# Designing a minibinder against a Haladaptatus DUF7344 domain-containing protein

Target sequence: MTSDELSKSSSTTRRDGDDQGTNRVSLNTLCDLLANAHRRHILLYLSERTRTTISREQLLDHLAEVSDGSHEDTHRRLAIQLQHVHLPKLADHGMLEYNETTHSISYNANSRVEKMLDVVRGVSSTKEK

Starting binder: SRLERREDEFIAFLLPSLKALVEANYEDPSKIREVLRDMRERFGEKFPEAFEEFEKKMLSGPMSEDEIIDVFIEFRRAIQ

Structure prediction before any mutation:
């Protein structure tokens, strides 16, 4: 039992987490990712389905449902944002893997991300009676 | 939906508060009290017991980023 593995908890460093050895995303990055409502809904949806590969169309249908905007213009706008903004940004930070050929999405579980999702999950996740 | 709009507005307040508390906890404890005052204006009347517990933990001394996140999780659970 060496302390070297415990020293990897240096997520409190001032530098942004380019430290691949800790496998931790910085809090500033997480807050930026979660500031957008669509990205919050994406990650919450995927976190509840960690054992299932999700299609882009499944995710798009979910986003359209929760955004109160089922108008055709809103759906098109969501599809563009999902494909060109949100999925690339989330993949670039390691939150998910997105296969652009098959349009399949798989979530990368991460303990700090899961904690932050618990902060933002709120009342909507407990609406079911 | 109405609930999702309300939660989006709530999170738009909560995330900056979390960042501010992390920054203040590292640099300046007096700023912790400023952030807590702002949060109390929003949550103190509706959730007095939950917010009192949240305040107590945030004022108990230096915490890691992950510990601050844990305190926020406890607060979210208490107000649900």
């Amino acid at each position: 039992m060496t302390s070297d593995e415990l020293s990897k908890s240096s997520s409190t460093t001032r530098r942004d987490g380019d430290d691949q050895g800790t496998n931790r995303v910085s809090l500033n990055t997480l807050c930026d990712l979660l500031a957008n409502a669509h990205r919050r809904h994406i990650l919450l949806y995927l976190s509840e389905r960690t054992r299932t590969t999700i299609s882009r169309e499944q995710l798009l249908d979910h986003l359209a449902e929760v955004s109160d905007g089922s108008h055709e213009d809103t759906h098109r706008r969501l599809a563009i944002q999902l494909q060109h903004v949100h999925l690339p940004k989330l993949a670039d930070h390691g939150m998910l893997e997105y296969n652009e050929t098959t349009h399949s999405i798989s979530y990368n579980a991460n303990s700090r991300v899961e904690k932050m999702l618990d902060v933002v999950r709120g009342v909507s996740s407990t609406k079911e009676k | 939906s109405r609930l999702e709009r309300r939660e989006d507005e709530f999170i738009a307040f909560l995330l900056p508060s979390l960042k501010a508390l992390v920054e203040a906890n590292y640099e300046d404890p007096s700023k912790i009290r400023e952030v807590l005052r702002d949060m109390r204006e929003r949550f103190g009347e509706k959730f007095p017991e939950a917010f009192e517990e949240f305040e107590k933990k945030m004022l108990s001394g230096p915490m890691s980023e992950d510990e601050i996140i844990d305190v926020f999780i406890e607060f979210r659970r208490a107000i649900q």

Nothing here is measured: every structure and every effect on binding is a model's prediction.

1. As far as binding the target goes, L3V/K19R/R76Y is predicted to be highly detrimental. Binder R76, on helix 4, hydrogen-bonds to the backbone of target V119; tyrosine bonds to that of V123 instead. The binder shifts, and its I11 and L15 leave target V120, which may outweigh R19's new salt bridge to target D32. Position 3 makes no steady contact either way. The starting design remains the parent, on which the next swaps are made.

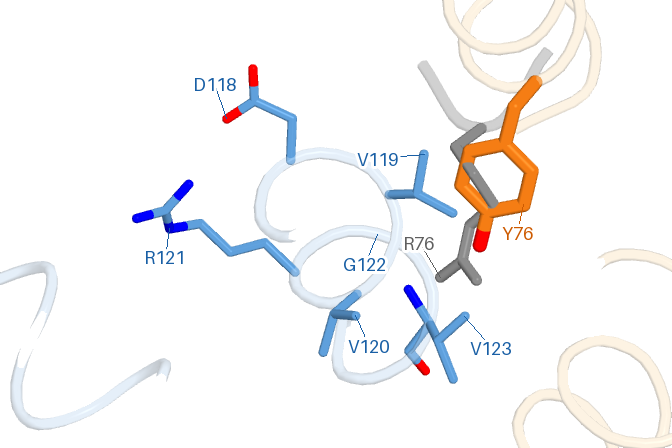
R76Y beside target V119 and V123, with the old side chain gray, the new one orange and target residues blue. In every panel, a dashed line is a polar contact in that particular model; the text goes by what most predictions agree on, which may be fewer bonds.

2. It seems that E65Q/D70E/R76S, when placed in the parent, is very unfavorable to predicted binding. In the parent, E65 and D70 form salt bridges with target R112 and K115. The variant cannot be placed reliably, so we can only infer a cause: glutamine gives up a charge, and serine is probably too short to reach the target's V119 backbone.

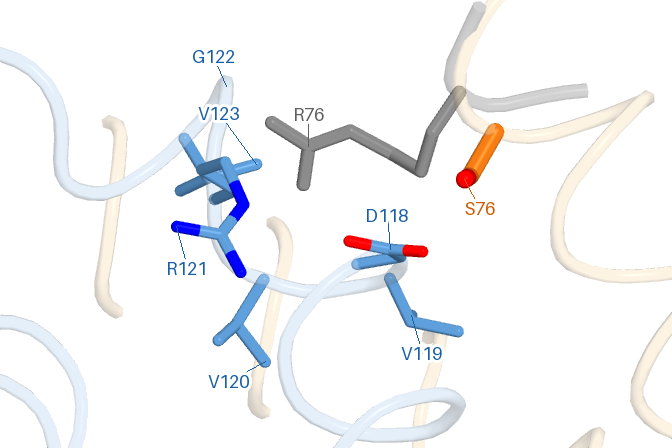
R76S near target residues D118 through V123.

3. Introduced into the parent, E7Y/D70Q/R76F produces a large predicted loss in binding. Again no dependable complex emerges. Binder E7 only grazes target G122 and V123, so the likelier costs are neutralizing the partner of target K115 and giving position 76 a side chain that cannot hydrogen-bond.

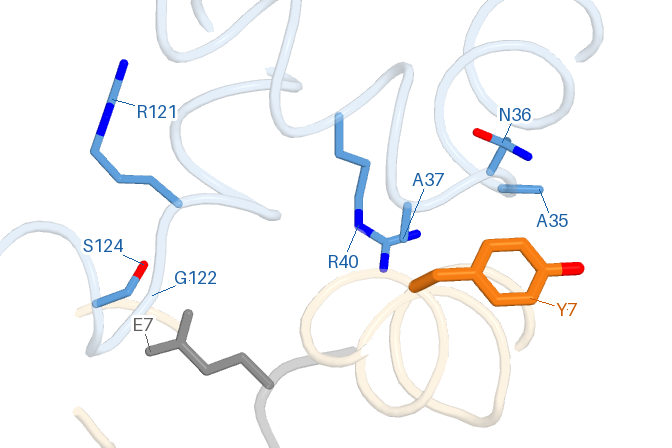
E7Y overlaid on the parent's pose, near target R40 and G122.

4. As a result of K19Y/I69V/I73K, predicted affinity decreases sharply. Binder I69 rests against target K115 and M116, which the shorter valine misses, while Y19 trades target C31 for L27 and N28. K73 gains a salt bridge to target D118, but binder D66 switches from target R112 to K115, and D70 loses its bridge. The new ion pair apparently cannot repay these disruptions.

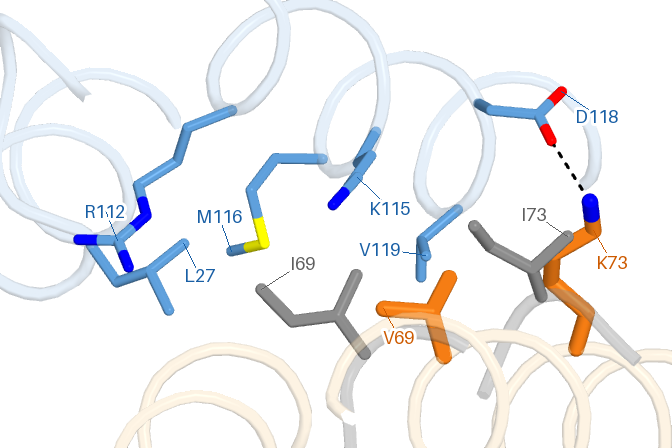
I73K and I69V facing target K115, M116 and D118.

5. As far as predicted binding goes, S1G/E4M/I69L is about neutral. L69 keeps isoleucine's contacts with target K115 and M116 and adds L27. Meanwhile, binder positions 1 and 4 lose touch with target V66, L18 leaves target L27, and F72 leaves target V119. Gains and losses may cancel, and the parent stays.

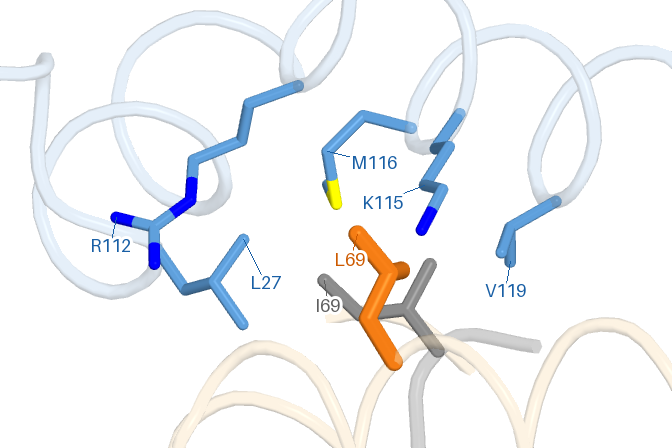
I69L among target L27, K115 and M116.

6. The swaps E4A/L14M/L18W seem unfavorable to binding in the model. Binder L18, on helix 1, lies against target L27 and M116; tryptophan keeps M116 but exchanges L27 for V119. Binder L15 also loses target V120, suggesting that the bulky ring fits this nonpolar patch awkwardly. A4 gives up target V66 and M14 makes no lasting contact, so the blame may be shared.

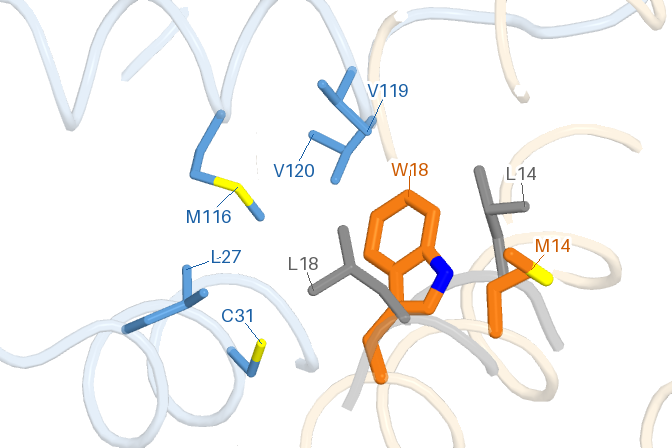
L18W and L14M near target L27, M116 and V119.

7. Introduced into the parent, E4R/L18M/I69L produces a gain in predicted binding. M18 spreads across target C31, M116 and V119, as a flexible, unbranched side chain can, while L69 reaches target L27. R4 touches target H41 as well as V66. Since I69L also appears in the neutral round 5, it may need these partners, but no swap is isolated. This design becomes the parent.

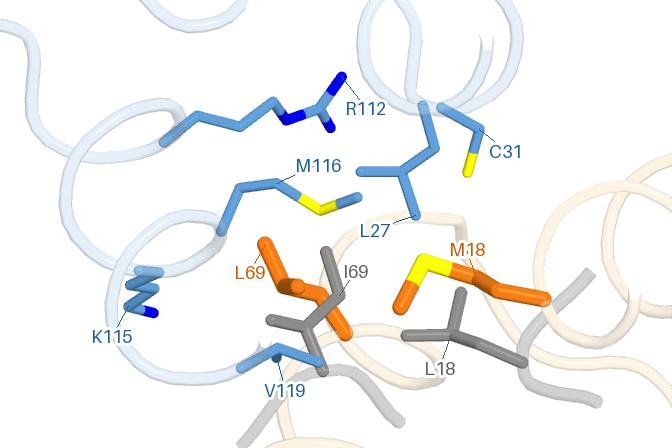
I69L and L18M around target L27, C31, M116 and V119.

8. As a result of E7Q/A12E/P16A, computed affinity increases. Binder E7 merely leans on target G122, whereas Q7 contacts V123 and hydrogen-bonds to its backbone; an amide can donate a hydrogen bond as well as accept one. E12 only brushes target A35 and R40. A16 has no steady contact, but removing proline may regularize helix 1, where neighboring L15 gains target C31. All three swaps carry forward into the new parent.

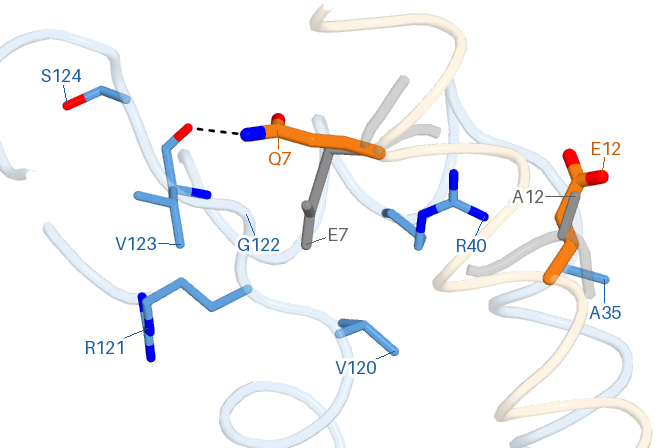
E7Q and A12E with target A35, R40, G122 and V123.

9. For binding the target, R4K/L14I/M18V is predicted to be strongly detrimental. In the current parent, M18 spans target L27, C31, M116 and V119; valine, shorter and less suited to a helix, loses L27 and V119. K4 keeps arginine's hydrogen bond to the target's V66 backbone but drops its packing there and its salt bridge to D68. Position 14 stays marginal. Even conservative-looking swaps can cost reach.

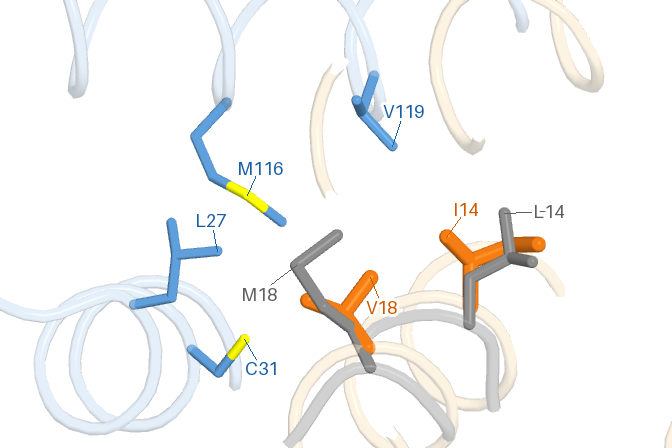
M18V and L14I opposite target L27, C31, M116 and V119.

10. It seems that Q7N/L15M/M18N is very unfavorable to modelled binding. N18 retains only target C31, putting a polar group at a nonpolar patch, and the shorter N7 loses the bond to target V123. M15 adds target A35 and M116 to leucine's contacts, but this broader reach does not rescue the design.

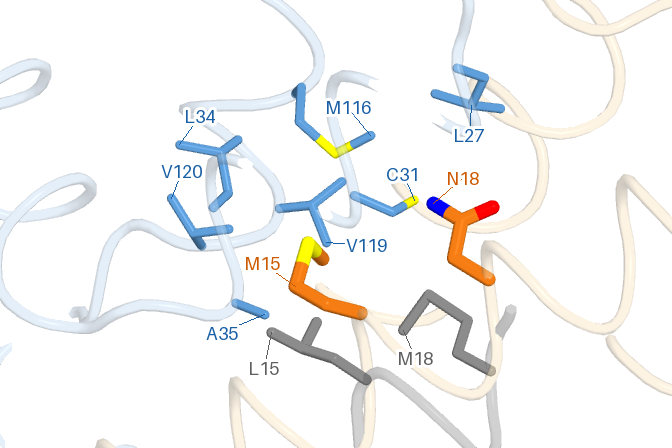
L15M and M18N near target C31, L34, M116 and V120.

11. Introduced into the parent, I11F/L15G/K19E produces a steep loss in expected binding. Glycine removes the side chain with which L15 covers target C31, L34 and V120, and may loosen the helix. E19 reverses the charge that pairs K19 with target D32. F11 adds target L34, yet the binder shifts and its R76 loses the hydrogen bond to target V119.

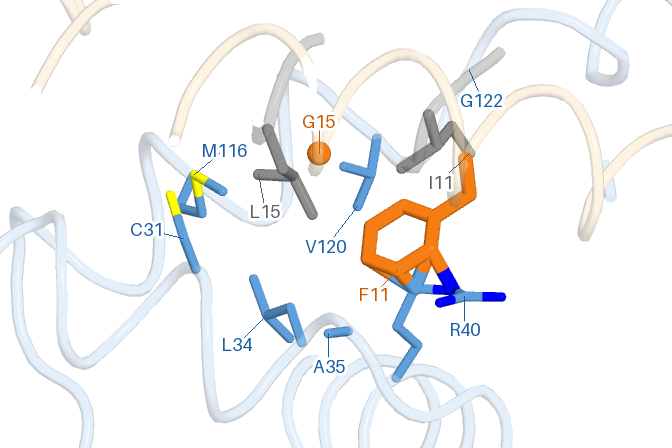
I11F and L15G beside target C31, L34, R40 and V120.

12. As a result of R4G/F72H/R76E, predicted affinity decreases. Binder R76 bonds to the backbone of target V119 and R121; glutamate cannot donate such bonds and simply rests on G122. G4 abandons target V66 and D68, and H72 loses a faint contact with target V119. The binder moves, and its L15 and M18 shed some packing, suggesting that the arginines help hold it in register.

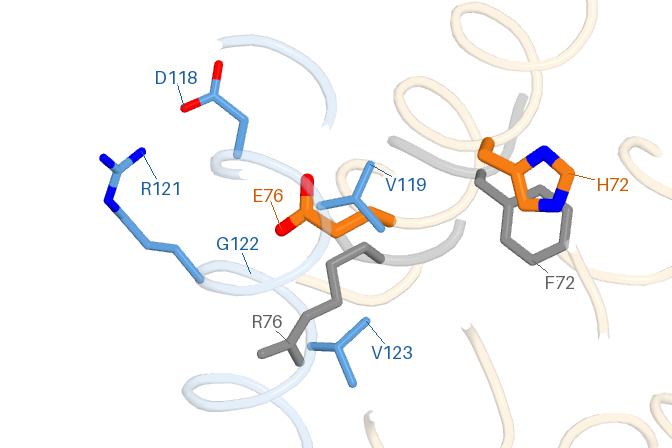
R76E and F72H near target V119, R121 and G122.

13. As far as computed binding goes, L15G/L69W/R76L is severely detrimental. The model finds no convincing arrangement, so new contacts cannot explain the result. Plausibly, glycine vacates the patch around target L34, tryptophan crowds the space by target L27 and M116, and leucine forfeits arginine's hydrogen bonds.

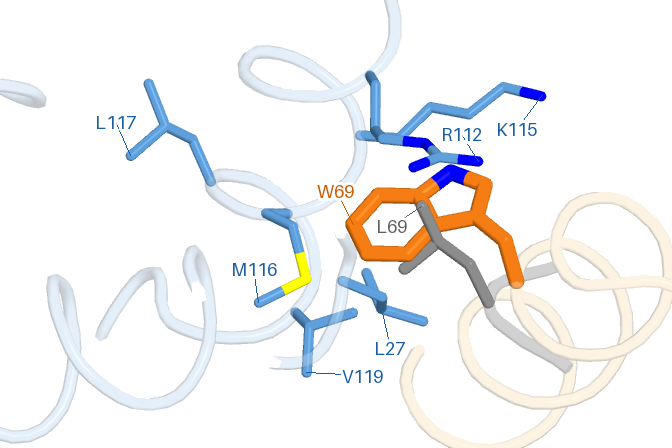
L69W overlaid on the parent's pose, among target L27, K115 and M116.

14. Placed in the parent, E12K/E23D/E65D seems inconsequential for predicted binding. The shorter acids do the same jobs: D23 bonds to target N28, and D65 holds target L27 and R112. D23 gains a salt bridge to target R15, perhaps offset by D65 approaching the like-charged target D16. Position 12 remains peripheral despite its charge reversal. The parent is kept.

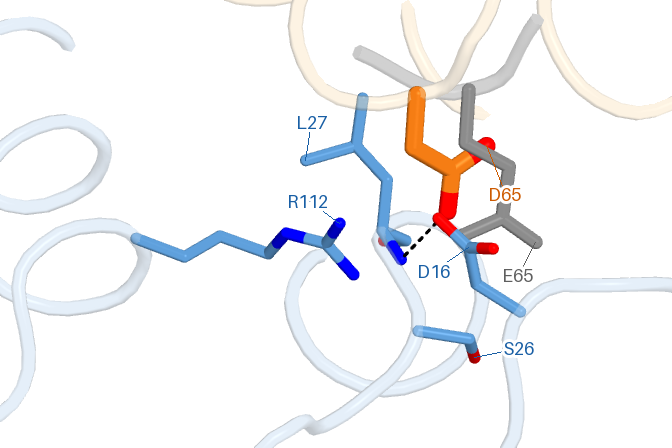
E65D with target D16, L27 and R112.

15. Introduced into the parent, L3Y/R4N/D8E produces essentially no net change in predicted binding. N4 loses arginine's hold on target V66 and D68, but Y3, unlike leucine, settles against target A37, H38, H41, V66 and S67. E8 preserves the salt bridge to target R40 and adds a hydrogen bond to H41. One anchor may be substituting for another; the swaps are not retained.

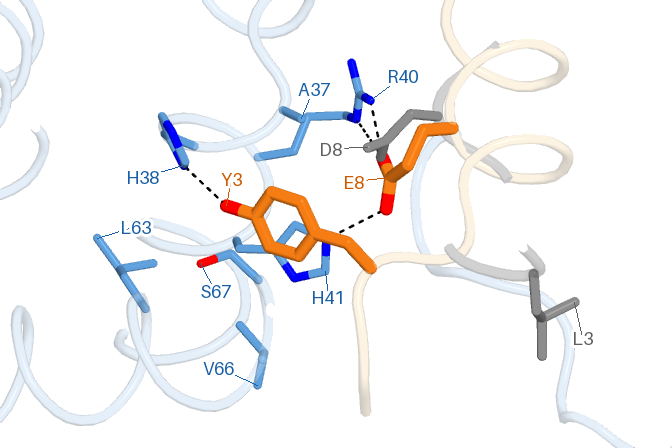
L3Y and D8E near target H38, R40, H41 and V66, with the parent laid onto the variant's pose.

16. With I11L/E65Q/I73V, predicted affinity roughly holds. L11 still meets target R40 and V120, and V73 still meets target K115. Q65 stays against target L27 but loses the backbone bond there and the salt bridge to R112. This tolerance suggests that the loss in round 2 owes more to D70E or R76S than to E65Q. The parent is unchanged.

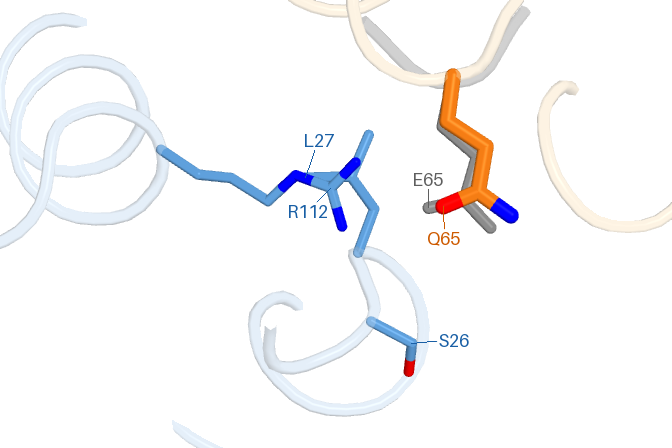
E65Q beside target S26, L27 and R112.

The best design is the parent from round 8, which carries E4R/E7Q/A12E/P16A/L18M/I69L and is predicted to bind far better than the start.

Final binder: SRLRRRQDEFIEFLLASMKALVEANYEDPSKIREVLRDMRERFGEKFPEAFEEFEKKMLSGPMSEDEILDVFIEFRRAIQ

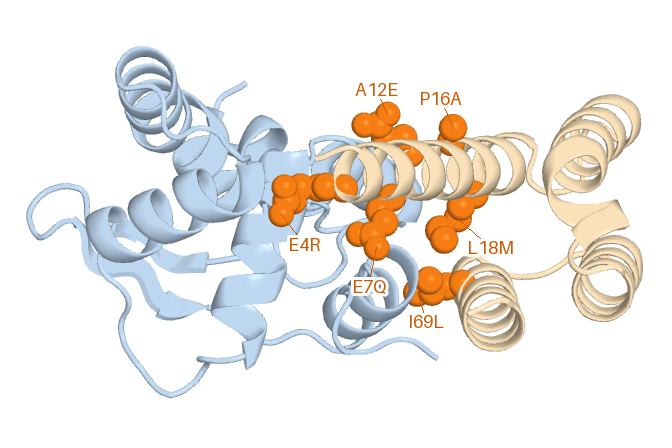
The final complex, with the target pale blue, the binder pale orange and side chains that differ from the start as orange spheres.

What does this target want? Because swaps always come in groups, preferences at single positions are inferences. The predictions favor medium-sized nonpolar side chains over the target's L27, C31, L34, M116, V119 and V120. Binder L15, M18 and L69 supply this core, supported by isoleucine or leucine at 11 and a helix 1 with alanine in place of proline at 16.

Around the core, they favor hydrogen bonds to the target's backbone, from binder Q7 to V123 and from binder R76 to V119 and R121; every round that replaces R76 fares worse. They also favor complementary charges: an acid at binder position 8 for target R40, K19 for target D32, D66 and D70 for target R112 and K115, and R4 for target D68, although a tyrosine at 3 may stand in for R4. Binder positions 12, 23 and 65 allow some variation.

The predictions argue against glycine at binder position 15, valine or tryptophan at 18 or 69, a polar residue at 18, an acid facing target D32, and giving up the arginine at 76.